Q: One residue stands out on this target: a tyrosine in the middle of a strand, its aromatic side chain open to contact from several directions. The target is the copper amine oxidase N-terminal domain-containing protein from Monoglobus pectinilyticus, possibly one domain of it, and the binder is a nanobody. Here are the two chains, each numbered sequentially from its first residue.
Target: MMLPMDEIYKYIGAKTIDWNNEYKSIAMEYNGNYIYMMLDNKGIIVNGESYDMGYPMTMIDDVAYVPLTAIEMTITQNVTWNGEQYRIDIN
Starting binder: EVQLVESGGGLVQPGGSLRLSCAASGFITRYTPVAWFRQAPGKEREFVAESLGGSYTFYGASVVGRFTMSRDDSKNTVYLQMNSLRAEDTAVYYCAANVFGRGGDILRYWGQGTLVTVSS

Structure prediction before any mutation:
């Protein structure tokens, strides 16, 4: 099952940190954890740990879609409480 | 194939500083995600810091404000500057790279680790 990424991640409460148009990649924060994915790649990174989503993030008519497994991994990996994490942006 | 080698670990007094290096052999770009983890004996591996492609760097709550991660892409090397070290920072520190492969897979590479001991 492929889901519209922006809508679904916004619905669960994730915050977009950055979308990189050069690499078609997205960085997001969810519940104190950092998520990273790249277009046409099956990988999802959650706080530096990589996982295989089974299906790549895919762009169709300028809309990014992710498999349901991406959402499951985002939620499952963010269930544990390990303290606050802080982002430092270098502009 | 990417290989990662950590260095710079050692014995340091509380309040002291160390700089760790993670030198990559093989292909890594400035946009390759690289992370530092640490593991103390009998404890689970802990996220320390991550550099995502471009300028974004993230830190675990236990090290924010004391550790700084940087990259030298011309040398394929990632650094972790550790300041104000505490006994709780004693651990083996690992770097890991998550390489987005052209075939659509993600490939994860680990270094062998470098020991940091903060003595009382």
């Amino acid at each position: 099952m492929m889901l519209p990424m922006d809508e679904i991640y916004k619905y669960i409460g994730a915050k977009t940190i950055d979308w990189n148009n050069e690499y078609k990649s997205i960085a997001m924060e969810y519940n104190g954890n950092y998520i990273y994915m790249m277009l046409d790649n099956k990988g999802i990174i959650v706080n530096g740990e990589s996982y295989d989503m089974g299906y790549p993030m895919t762009m169709i008519d300028d809309v990014a879609y992710v498999p349901l497994t991406a959402i499951e991994m985002t939620i499952t990996q963010n269930v544990t409480w390990n303290g606050e994490q802080y982002r430092i942006d270098i502009n | 194939e990417v290989q990662l080698v950590e260095s710079g670990g050692g014995l340091v007094q509380p309040g002291g500083s160390l700089r760790l290096s993670c030198a990559a052999s093989g292909f890594i770009t400035r946009y390759t995600p690289v992370a530092w983890f640490r593991q103390a004996p009998g404890k689970e591996r802990e996220f320390v810091a991550e550099s995502l492609g471009g300028s974004y760097t993230f830190y675990g709550a236990s090290v924010v404000g004391r550790f700084t991660m940087s990259r030298d892409d011309s040398k394929n090397t990632v650094y972790l500057q550790m300041n104000s070290l505490r006994a709780e920072d004693t651990a083996v520190y690992y770097c890991a790279a998550n390489v987005f492969g052209r075939g659509g897979d993600i490939l994860r590479y680990w270094g062998q680790g470098t020991l940091v001991t903060v003595s009382s």
How does the starting binder meet that tyrosine, and how far can the answers be trusted?

A: The tyrosine is target Tyr36. Binder Pro33 in CDR1, Leu52 in CDR2 and Phe100 in CDR3 all rest against it. Around this center, CDR3 also runs along the target's Asn41-Lys42 loop and reaches Ile45, while binder Arg45 and Arg108 both form salt bridges with target Glu49. Every structure and every outcome here is computed by a structure prediction model; no assay has tested any of it. Each variant is compared with the template, the best design so far.

Q: Take CDR3 first, with Asn98→Leu + Arg108→His. What do the original residues do?

A: Asn98 packs against target Ile45 and hydrogen-bonds through its side chain to Ser50 and the backbone of Gly48. Arg108 also bonds to the Gly48 backbone, besides its salt bridge with Glu49. With both substitutions, computed binding goes down sharply, and the template stays as it was. The model no longer places either new side chain with confidence. Leucine cannot hydrogen-bond through its side chain, which may be part of the problem, but the pair doesn't show which change matters more.

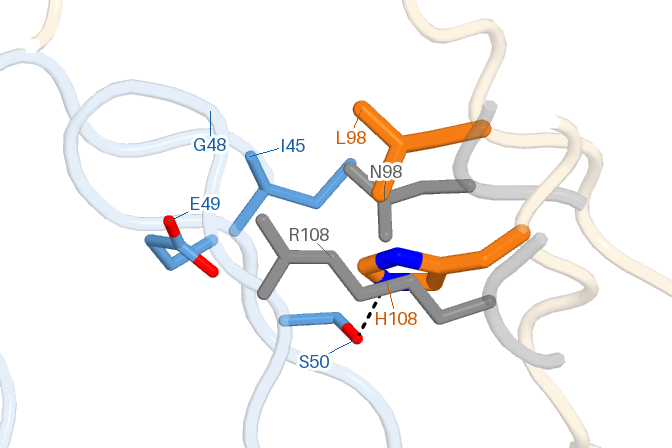
Close-up of Asn98→Leu and Arg108→His near target Ile45, Gly48, Glu49 and Ser50, with old side chains gray, new ones orange and target residues blue. Throughout, dashed lines are the polar contacts of just the one model drawn; the description keeps to bonds found in a majority of the models.

Q: Staying in CDR3, what about Phe100→Met + Asp105→Gln?

A: Phe100 is the loop's main nonpolar contact, packing against target Tyr36, Met38, Asn41 and Ile45. Asp105 forms a salt bridge with Lys42, and its backbone hydrogen-bonds to Asn41. The variant shows a large predicted loss and is dropped, with neither new residue confidently placed. Methionine is nonpolar but has no aromatic ring, and glutamine has no charge to offer the lysine. Either could plausibly contribute; the result doesn't separate them.

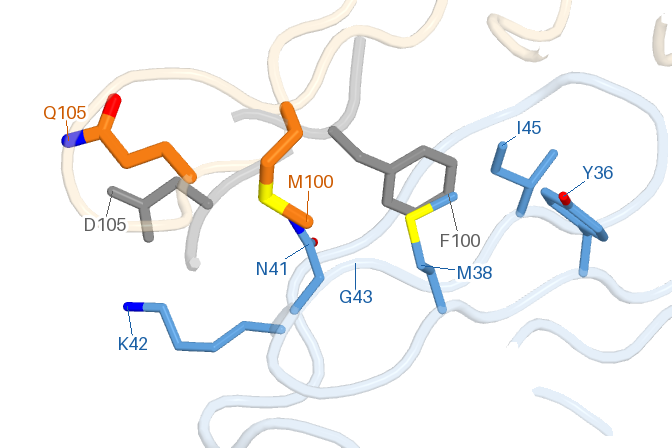
Close-up of Phe100→Met and Asp105→Gln, laid onto the earlier design's pose, with target Tyr36, Met38, Asn41, Lys42, Gly43 and Ile45.

Q: In CDR2, Phe58→Gln swaps an aromatic side chain for a polar one. What is at stake there?

A: Phe58 packs against target Ile17, Tyr34 and Arg87. Even so, the modelled interface is about as good after the substitution as before, and the template is kept. Gln58 holds on to Tyr34 only, and the whole pose shifts. The lost contacts would suggest a penalty, so they don't explain the result; the moved pose may be making up for them.

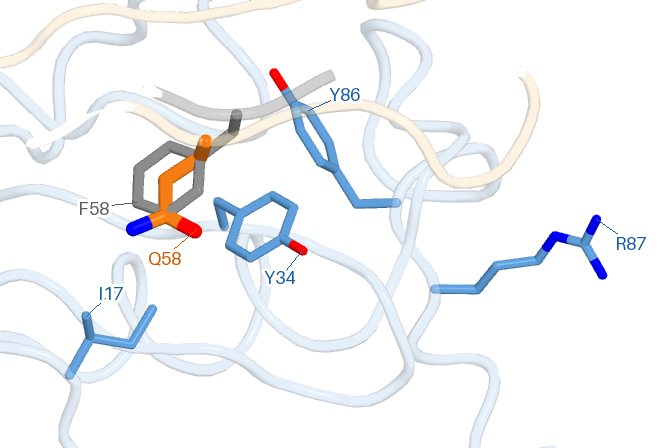
Close-up of Phe58→Gln with target Ile17, Tyr34, Tyr86 and Arg87.

Q: Next, Pro33→Gly + Tyr59→Leu, one in CDR1 and one in CDR2. What do those two touch?

A: Pro33 rests on target Tyr36 and Ile45. Tyr59 pairs backbone to backbone with Tyr86 and packs on Ile88. Together the substitutions are expected to reduce affinity, so the template doesn't change. Neither position is confidently placed afterwards. Glycine has no side chain to cover Tyr36 and Ile45, a likely cost, though the change at 59 may share the blame.

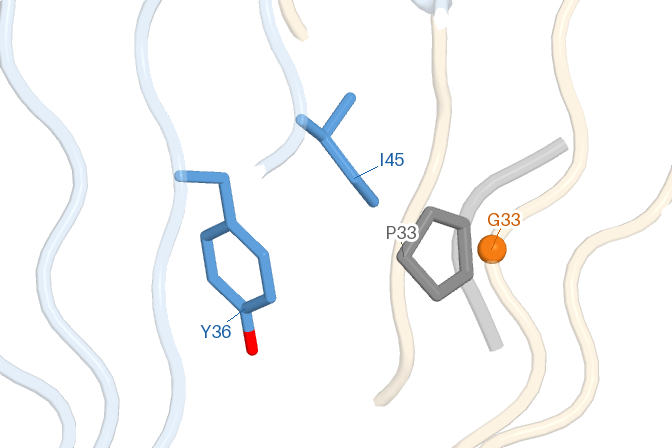
Close-up of Pro33→Gly with target Tyr36 and Ile45.

Q: Gly53→Pro puts a rigid residue into the CDR2 loop. Does Gly53 contact the target at all?

A: Not steadily. Yet this single substitution brings a large predicted gain, and the variant becomes the new template. Pro53 now packs against target Tyr36, joining Pro33, Leu52 and Phe100 there. The likely reason is the extra nonpolar surface against the tyrosine; proline may also stiffen the loop, though the contacts can't show that.

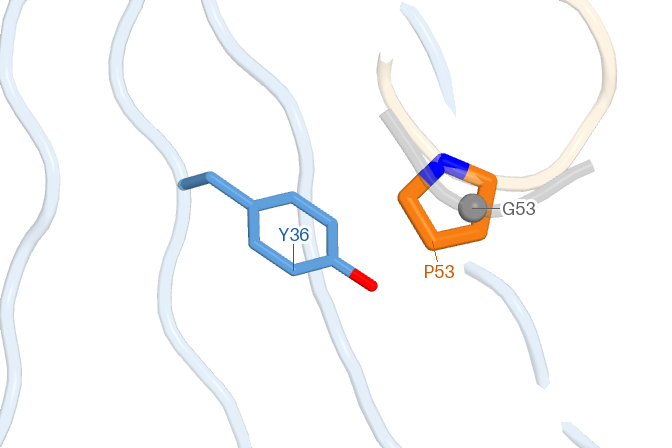
Close-up of Gly53→Pro with target Tyr36.

Q: With Pro53 in place, what does Leu52→Ala do next door?

A: Leu52 also packs on target Tyr36. Trimming it to alanine makes the modelled interface deteriorate, and the template stays. Ala52 has no steady contact with the target. Elsewhere, binder Phe47 picks up packing on Gly48, and Arg108 bonds to the Gly48 backbone, but these additions don't make up the difference. Alanine is probably just too small to reach the tyrosine.

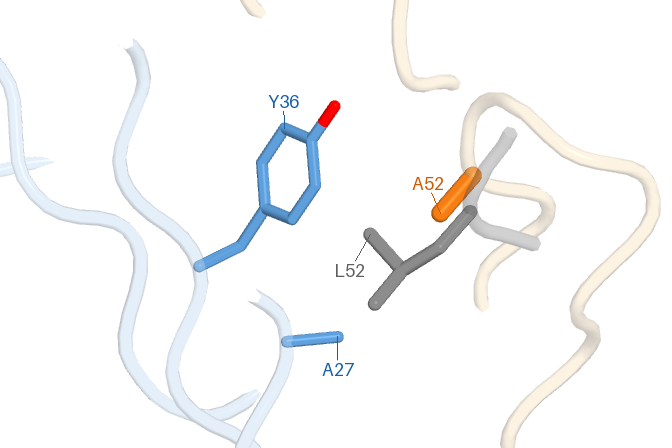
Close-up of Leu52→Ala with target Ala27 and Tyr36.

Q: Back in CDR3, consider Ile106→Gln + Arg108→Lys. The second keeps the positive charge; what does the first give up?

A: Ile106 packs against target Gly43, Ile45 and Ser50, while Arg108 packs on Glu49 and forms a salt bridge with it. Computed binding falls heavily, and the variant is set aside. The model can't settle either new side chain. A polar glutamine is likely a poor replacement for a nonpolar residue beside Ile45, but lysine changes at the same time, so the loss can't be assigned to one of them.

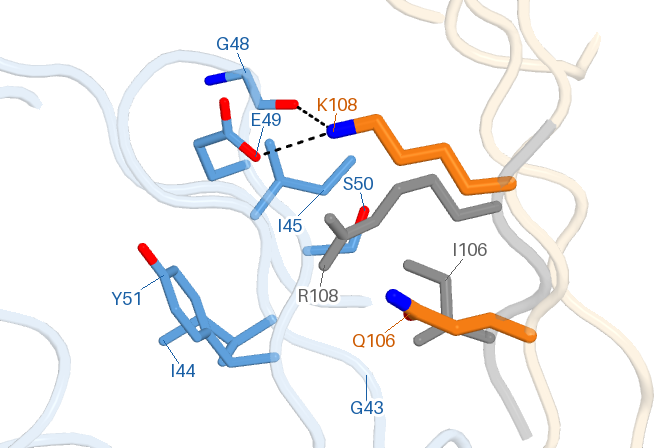
Close-up of Ile106→Gln and Arg108→Lys with target Gly43, Ile44, Ile45, Gly48, Glu49, Ser50 and Tyr51.

Q: What of Tyr56→Phe + Phe100→Val, which removes a hydroxyl in CDR2 and an aromatic ring in CDR3?

A: Tyr56 packs on target Ile17 and Asp18 and also hydrogen-bonds to Asp18. Phe100 has the same four partners as before: Tyr36, Met38, Asn41 and Ile45. The pair is expected to reduce affinity by a wide margin, and the template holds. Both new residues lack a confident placement. Valine is smaller than phenylalanine and not aromatic, so it probably covers less of the nonpolar patch; phenylalanine at 56 can't make the old hydrogen bond. How the loss divides between them is unknown.

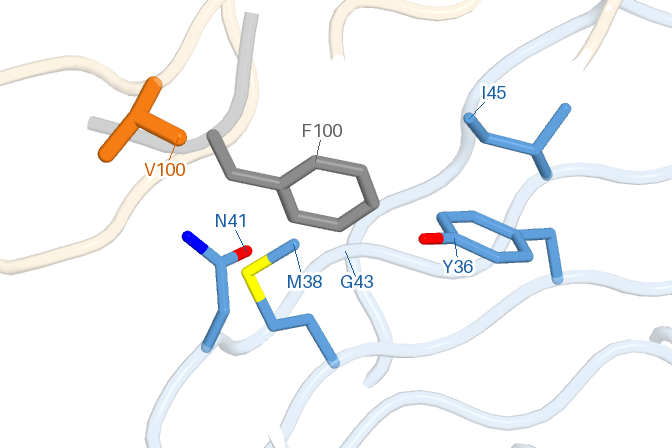
Close-up of Phe100→Val, laid onto the earlier design's pose, with target Tyr36, Met38, Asn41, Gly43 and Ile45.

Q: Tyr31→Gly + Gly103→Asp removes a large side chain from CDR1 and adds a charge to CDR3. Where do these residues sit?

A: Tyr31 packs on target Tyr23; Gly103 has no steady contact. The modelled interface improves, and this variant is the template from here on. Gly31 now hydrogen-bonds to Tyr23 through its backbone, and Asp103 still touches nothing steadily. Nearby, binder Arg30 gains a salt bridge with target Glu22, and Pro53 adds packing on Tyr23. Removing the bulky tyrosine may make room for these contacts, but with two substitutions made together, neither can be given the credit.

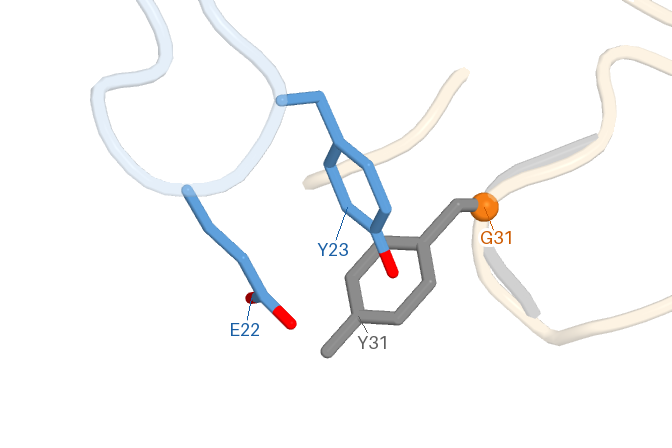
Close-up of Tyr31→Gly with target Glu22 and Tyr23.

Q: Arg108→Gln now tests position 108 alone. Doesn't it throw away a salt bridge?

A: It does: Arg108 pairs with target Glu49, packs on it and hydrogen-bonds to the backbone of Gly48. Still, there is a predicted gain, and the variant becomes the template. Gln108 keeps both the bond to Gly48 and the packing on Glu49. Binder Ala35 gains contact with Gly48, while the backbone bond from Gly101 to Asn41 disappears. One possible reading is that the second positive charge is dispensable, because binder Arg45 also pairs with Glu49.

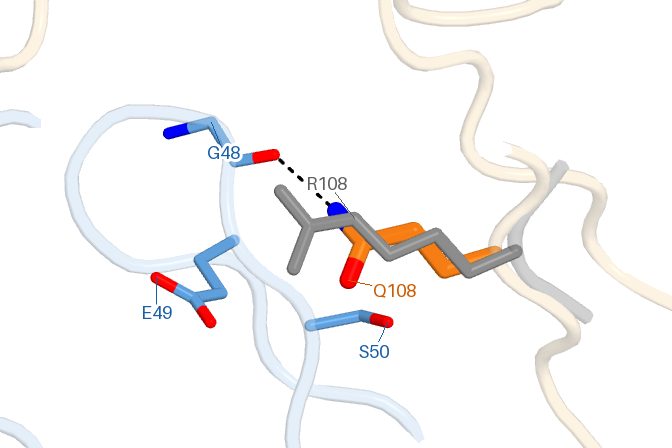
Close-up of Arg108→Gln with target Gly48, Glu49 and Ser50.

Q: Ser55→Gly + Leu107→Thr changes one residue in CDR2 and one in CDR3. Does either touch the target in the current template?

A: Neither has a steady contact, before or after. Computed binding stays level, and the template is unchanged. The only difference is that Gly101 regains its backbone hydrogen bond to target Asn41. Positions that don't meet the target can often change at little cost, which fits this outcome.

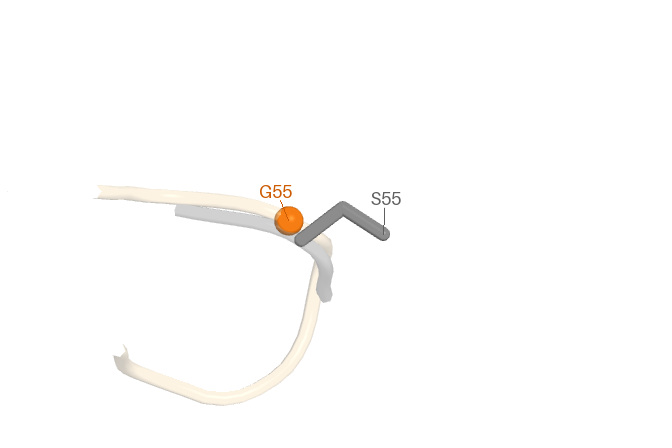
Close-up of Ser55→Gly, where no target residue is close enough to be drawn.

Q: Asn98→Phe swaps a small polar side chain for a large aromatic one. What happens to the contacts around it?

A: Asn98 still packs on target Ile45 and bonds to Ser50 and the Gly48 backbone. The substitution brings a predicted loss, so the template is retained. Phe98 actually packs on more residues: Ile45, Gly48, Glu49 and Ser50. But its side chain can't hydrogen-bond as asparagine's does, and Gln108 moves its own bond from the Gly48 backbone to that of Ser50, losing its packing on Glu49. The missing polar contacts probably outweigh the added packing.

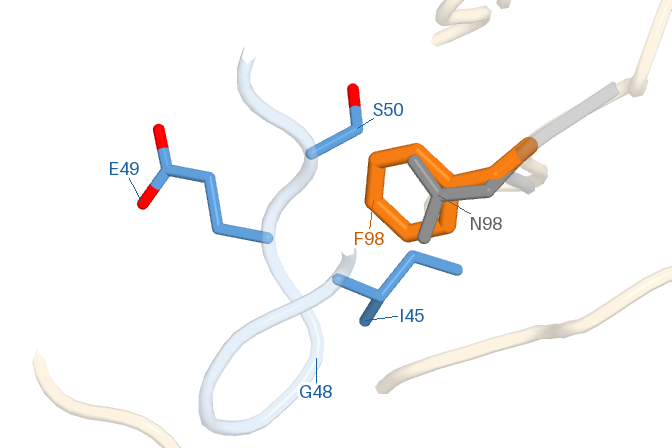
Close-up of Asn98→Phe with target Ile45, Gly48, Glu49 and Ser50.

Q: What about Gly101→Leu, at a CDR3 position that only grazes target Asn41?

A: The model sees no real difference, and the template stands. Leu101 forms a backbone hydrogen bond to Asn41, and so does Gly104, yet the extra bonds bring no visible benefit. The contacts don't say why.

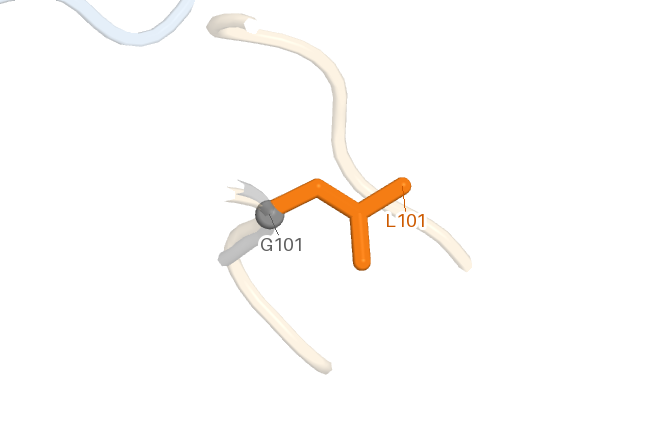
Close-up of Gly101→Leu, where no target residue is close enough to be drawn.

Q: Asn98→Lys + Phe100→His alters two CDR3 contact residues at once. What might be lost?

A: At stake are the hydrogen bonds of Asn98 to target Ser50 and the Gly48 backbone, and the packing of Phe100 on Tyr36, Met38, Asn41 and Ile45. The modelled interface deteriorates badly, and the template remains. Neither replacement is placed with confidence. Histidine has a ring, but a more polar one than phenylalanine, which may suit this largely nonpolar patch less well. Lysine's share of the loss can't be told apart.

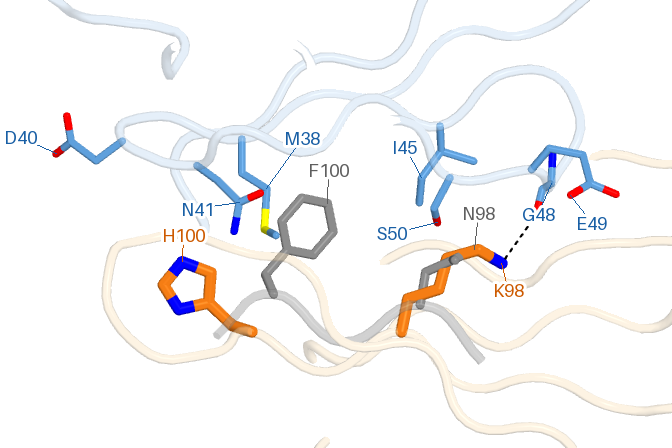
Close-up of Asn98→Lys and Phe100→His with target Met38, Asp40, Asn41, Ile45, Gly48, Glu49 and Ser50.

Q: Ala35→Lys + Gly104→Asp places two charges where there were two small residues. What were the small ones doing?

A: Ala35 packs on target Gly48, and Gly104 pairs backbone to backbone with Lys42. A large drop in computed binding follows, and the variant goes no further. Lys35 hydrogen-bonds to the Gly48 backbone, and Asp104 packs on Lys42, but the backbone pairing is gone. Binder Phe37 and Glu50 lose their contacts with Gly48, and Phe47 loses Asn47, while Glu50 and Leu52 turn to Tyr34. The bulk of lysine may be what disturbs the neighbors, though the two substitutions can't be separated.

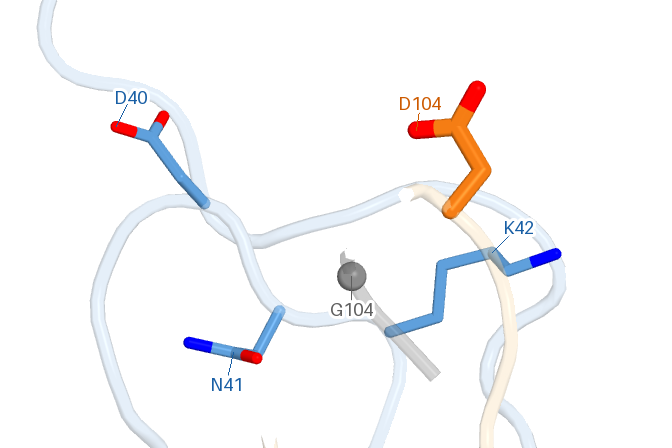
Close-up of Gly104→Asp with target Asp40, Asn41 and Lys42.

Q: Asn98→Thr is a gentler change, since threonine is small and can still hydrogen-bond. Is that enough to replace asparagine?

A: Asparagine's partners are again target Ile45, Ser50 and the Gly48 backbone. Threonine is expected to reduce affinity, and the template is kept. Thr98 packs on Ile45 but makes neither hydrogen bond. Gln108 picks up bonds to Ser50, and Gly101 one to Asn41, while Ile106 loses its packing on Ile45. Threonine's shorter side chain probably can't replace what asparagine does.

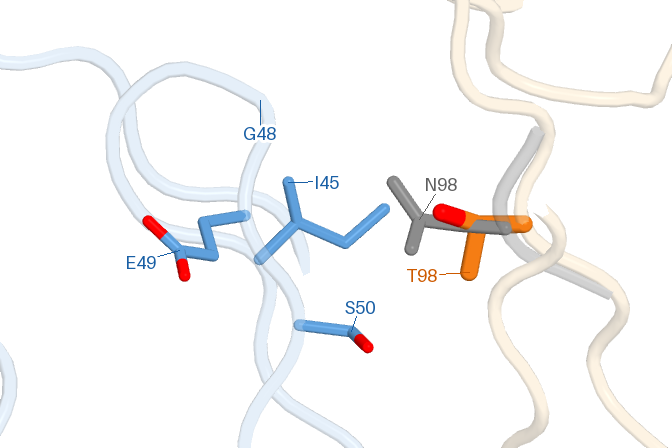
Close-up of Asn98→Thr with target Ile45, Gly48, Glu49 and Ser50.

Q: Ile106→Leu is about as conservative as a substitution gets. Does the site notice?

A: Ile106 packs on target Gly43, Ile45 and Ser50. Computed binding drops steeply, and the template doesn't move. The pose shifts: Leu106 touches Gly43 and Asp52 but loses Ile45 and Ser50. In CDR1, the Arg30 salt bridge with Glu22 and the Gly31 bond to Tyr23 vanish, along with Ala35's contact with Gly48; new contacts to Tyr23 and Tyr34 don't compensate. Leucine and isoleucine match in size and polarity, so side-chain shape is the likeliest difference.

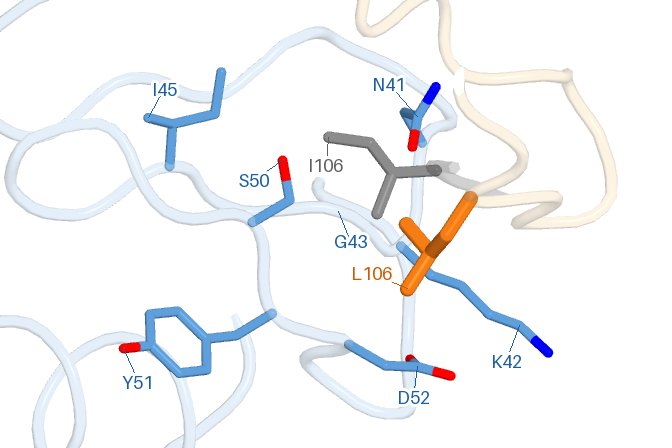
Close-up of Ile106→Leu with target Asn41, Lys42, Gly43, Ile45, Ser50, Tyr51 and Asp52.

Q: Thr57→Ile + Gly101→Leu pairs a CDR2 change with the CDR3 leucine seen earlier. What contacts are involved?

A: Thr57 has no steady contact in this template, and Gly101 only brushes target Asn41. The prediction is essentially flat, and the template stays in place. Ile57 touches nothing steadily, and Leu101 again makes a backbone bond to Asn41. The salt bridge between binder Arg30 and Glu22 is lost, with no clear effect on the outcome.

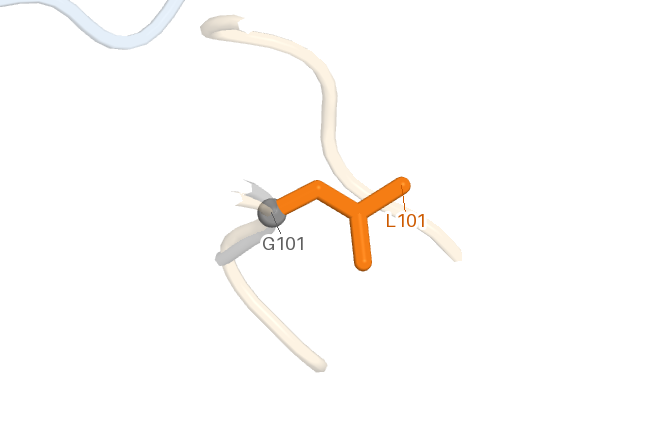
Close-up of Gly101→Leu, where no target residue is close enough to be drawn.

Q: And Arg102→Pro, further along CDR3?

A: Arg102 has no steady contact with the target, and neither does Pro102. Predicted affinity is about the same, so the template is again retained. Gln108 loses its packing on target Glu49, but that doesn't register in the outcome.

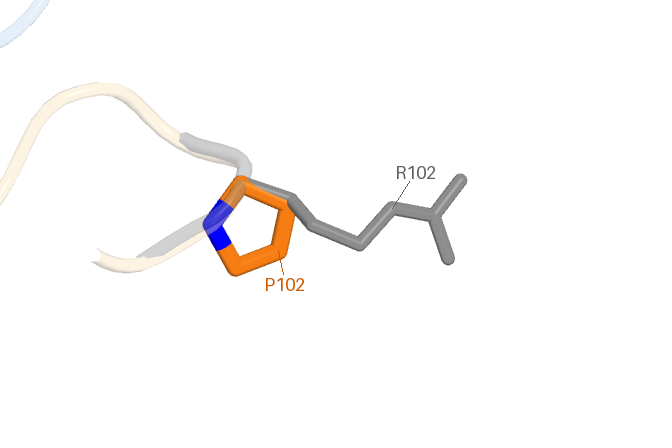
Close-up of Arg102→Pro, where no target residue is close enough to be drawn.

Q: Which design is the overall best, and what does it carry?

A: It is the template set by Arg108→Gln, which also carries Gly53→Pro, Tyr31→Gly and Gly103→Asp. It is predicted to be far better than the starting binder, with a confidently modelled interface.
Best design: EVQLVESGGGLVQPGGSLRLSCAASGFITRGTPVAWFRQAPGKEREFVAESLPGSYTFYGASVVGRFTMSRDDSKNTVYLQMNSLRAEDTAVYYCAANVFGRDGDILQYWGQGTLVTVSS

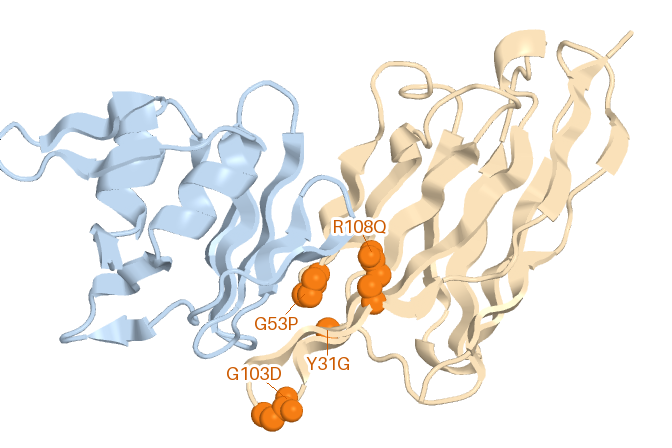
The whole final complex, with the target pale blue, the binder pale orange and the side chains that differ from the start as orange spheres.

Q: What, then, does this target want from a binder?

A: The predictions favor nonpolar side chains around target Tyr36. Pro53 and Leu52 have the clearest support, since each was tested alone. Phe100 looks important too: methionine, valine and histidine all came with large predicted losses, though always beside another substitution. Pro33 probably helps, with the same reservation.

Beside Ile45, the predictions favor isoleucine at 106, where even leucine alone costs a great deal. At 98 they favor asparagine, which combines packing with hydrogen bonds to Ser50 and the Gly48 backbone; phenylalanine and threonine each did worse alone. At 108, neutral glutamine is preferred to arginine, with Arg45 still there to pair with Glu49. Histidine and lysine at 108 appeared only in poor pairs, so they remain unresolved.

Along the Asn41-Lys42 loop, keeping Asp105 for the lysine and Gly104 for backbone pairing is sensible, though neither was tested alone. The same caution covers small Ala35 against Gly48, Tyr56 at Asp18, and Gly31 near Tyr23.

Positions 101 and 102 tolerate the changes tried, as do 55, 57 and 107 in pairs, and Phe58 accepts glutamine with a shifted pose. What to avoid is trimming the side chains around Tyr36, reshaping Ile106, or giving up the polar contacts of Asn98 for more packing.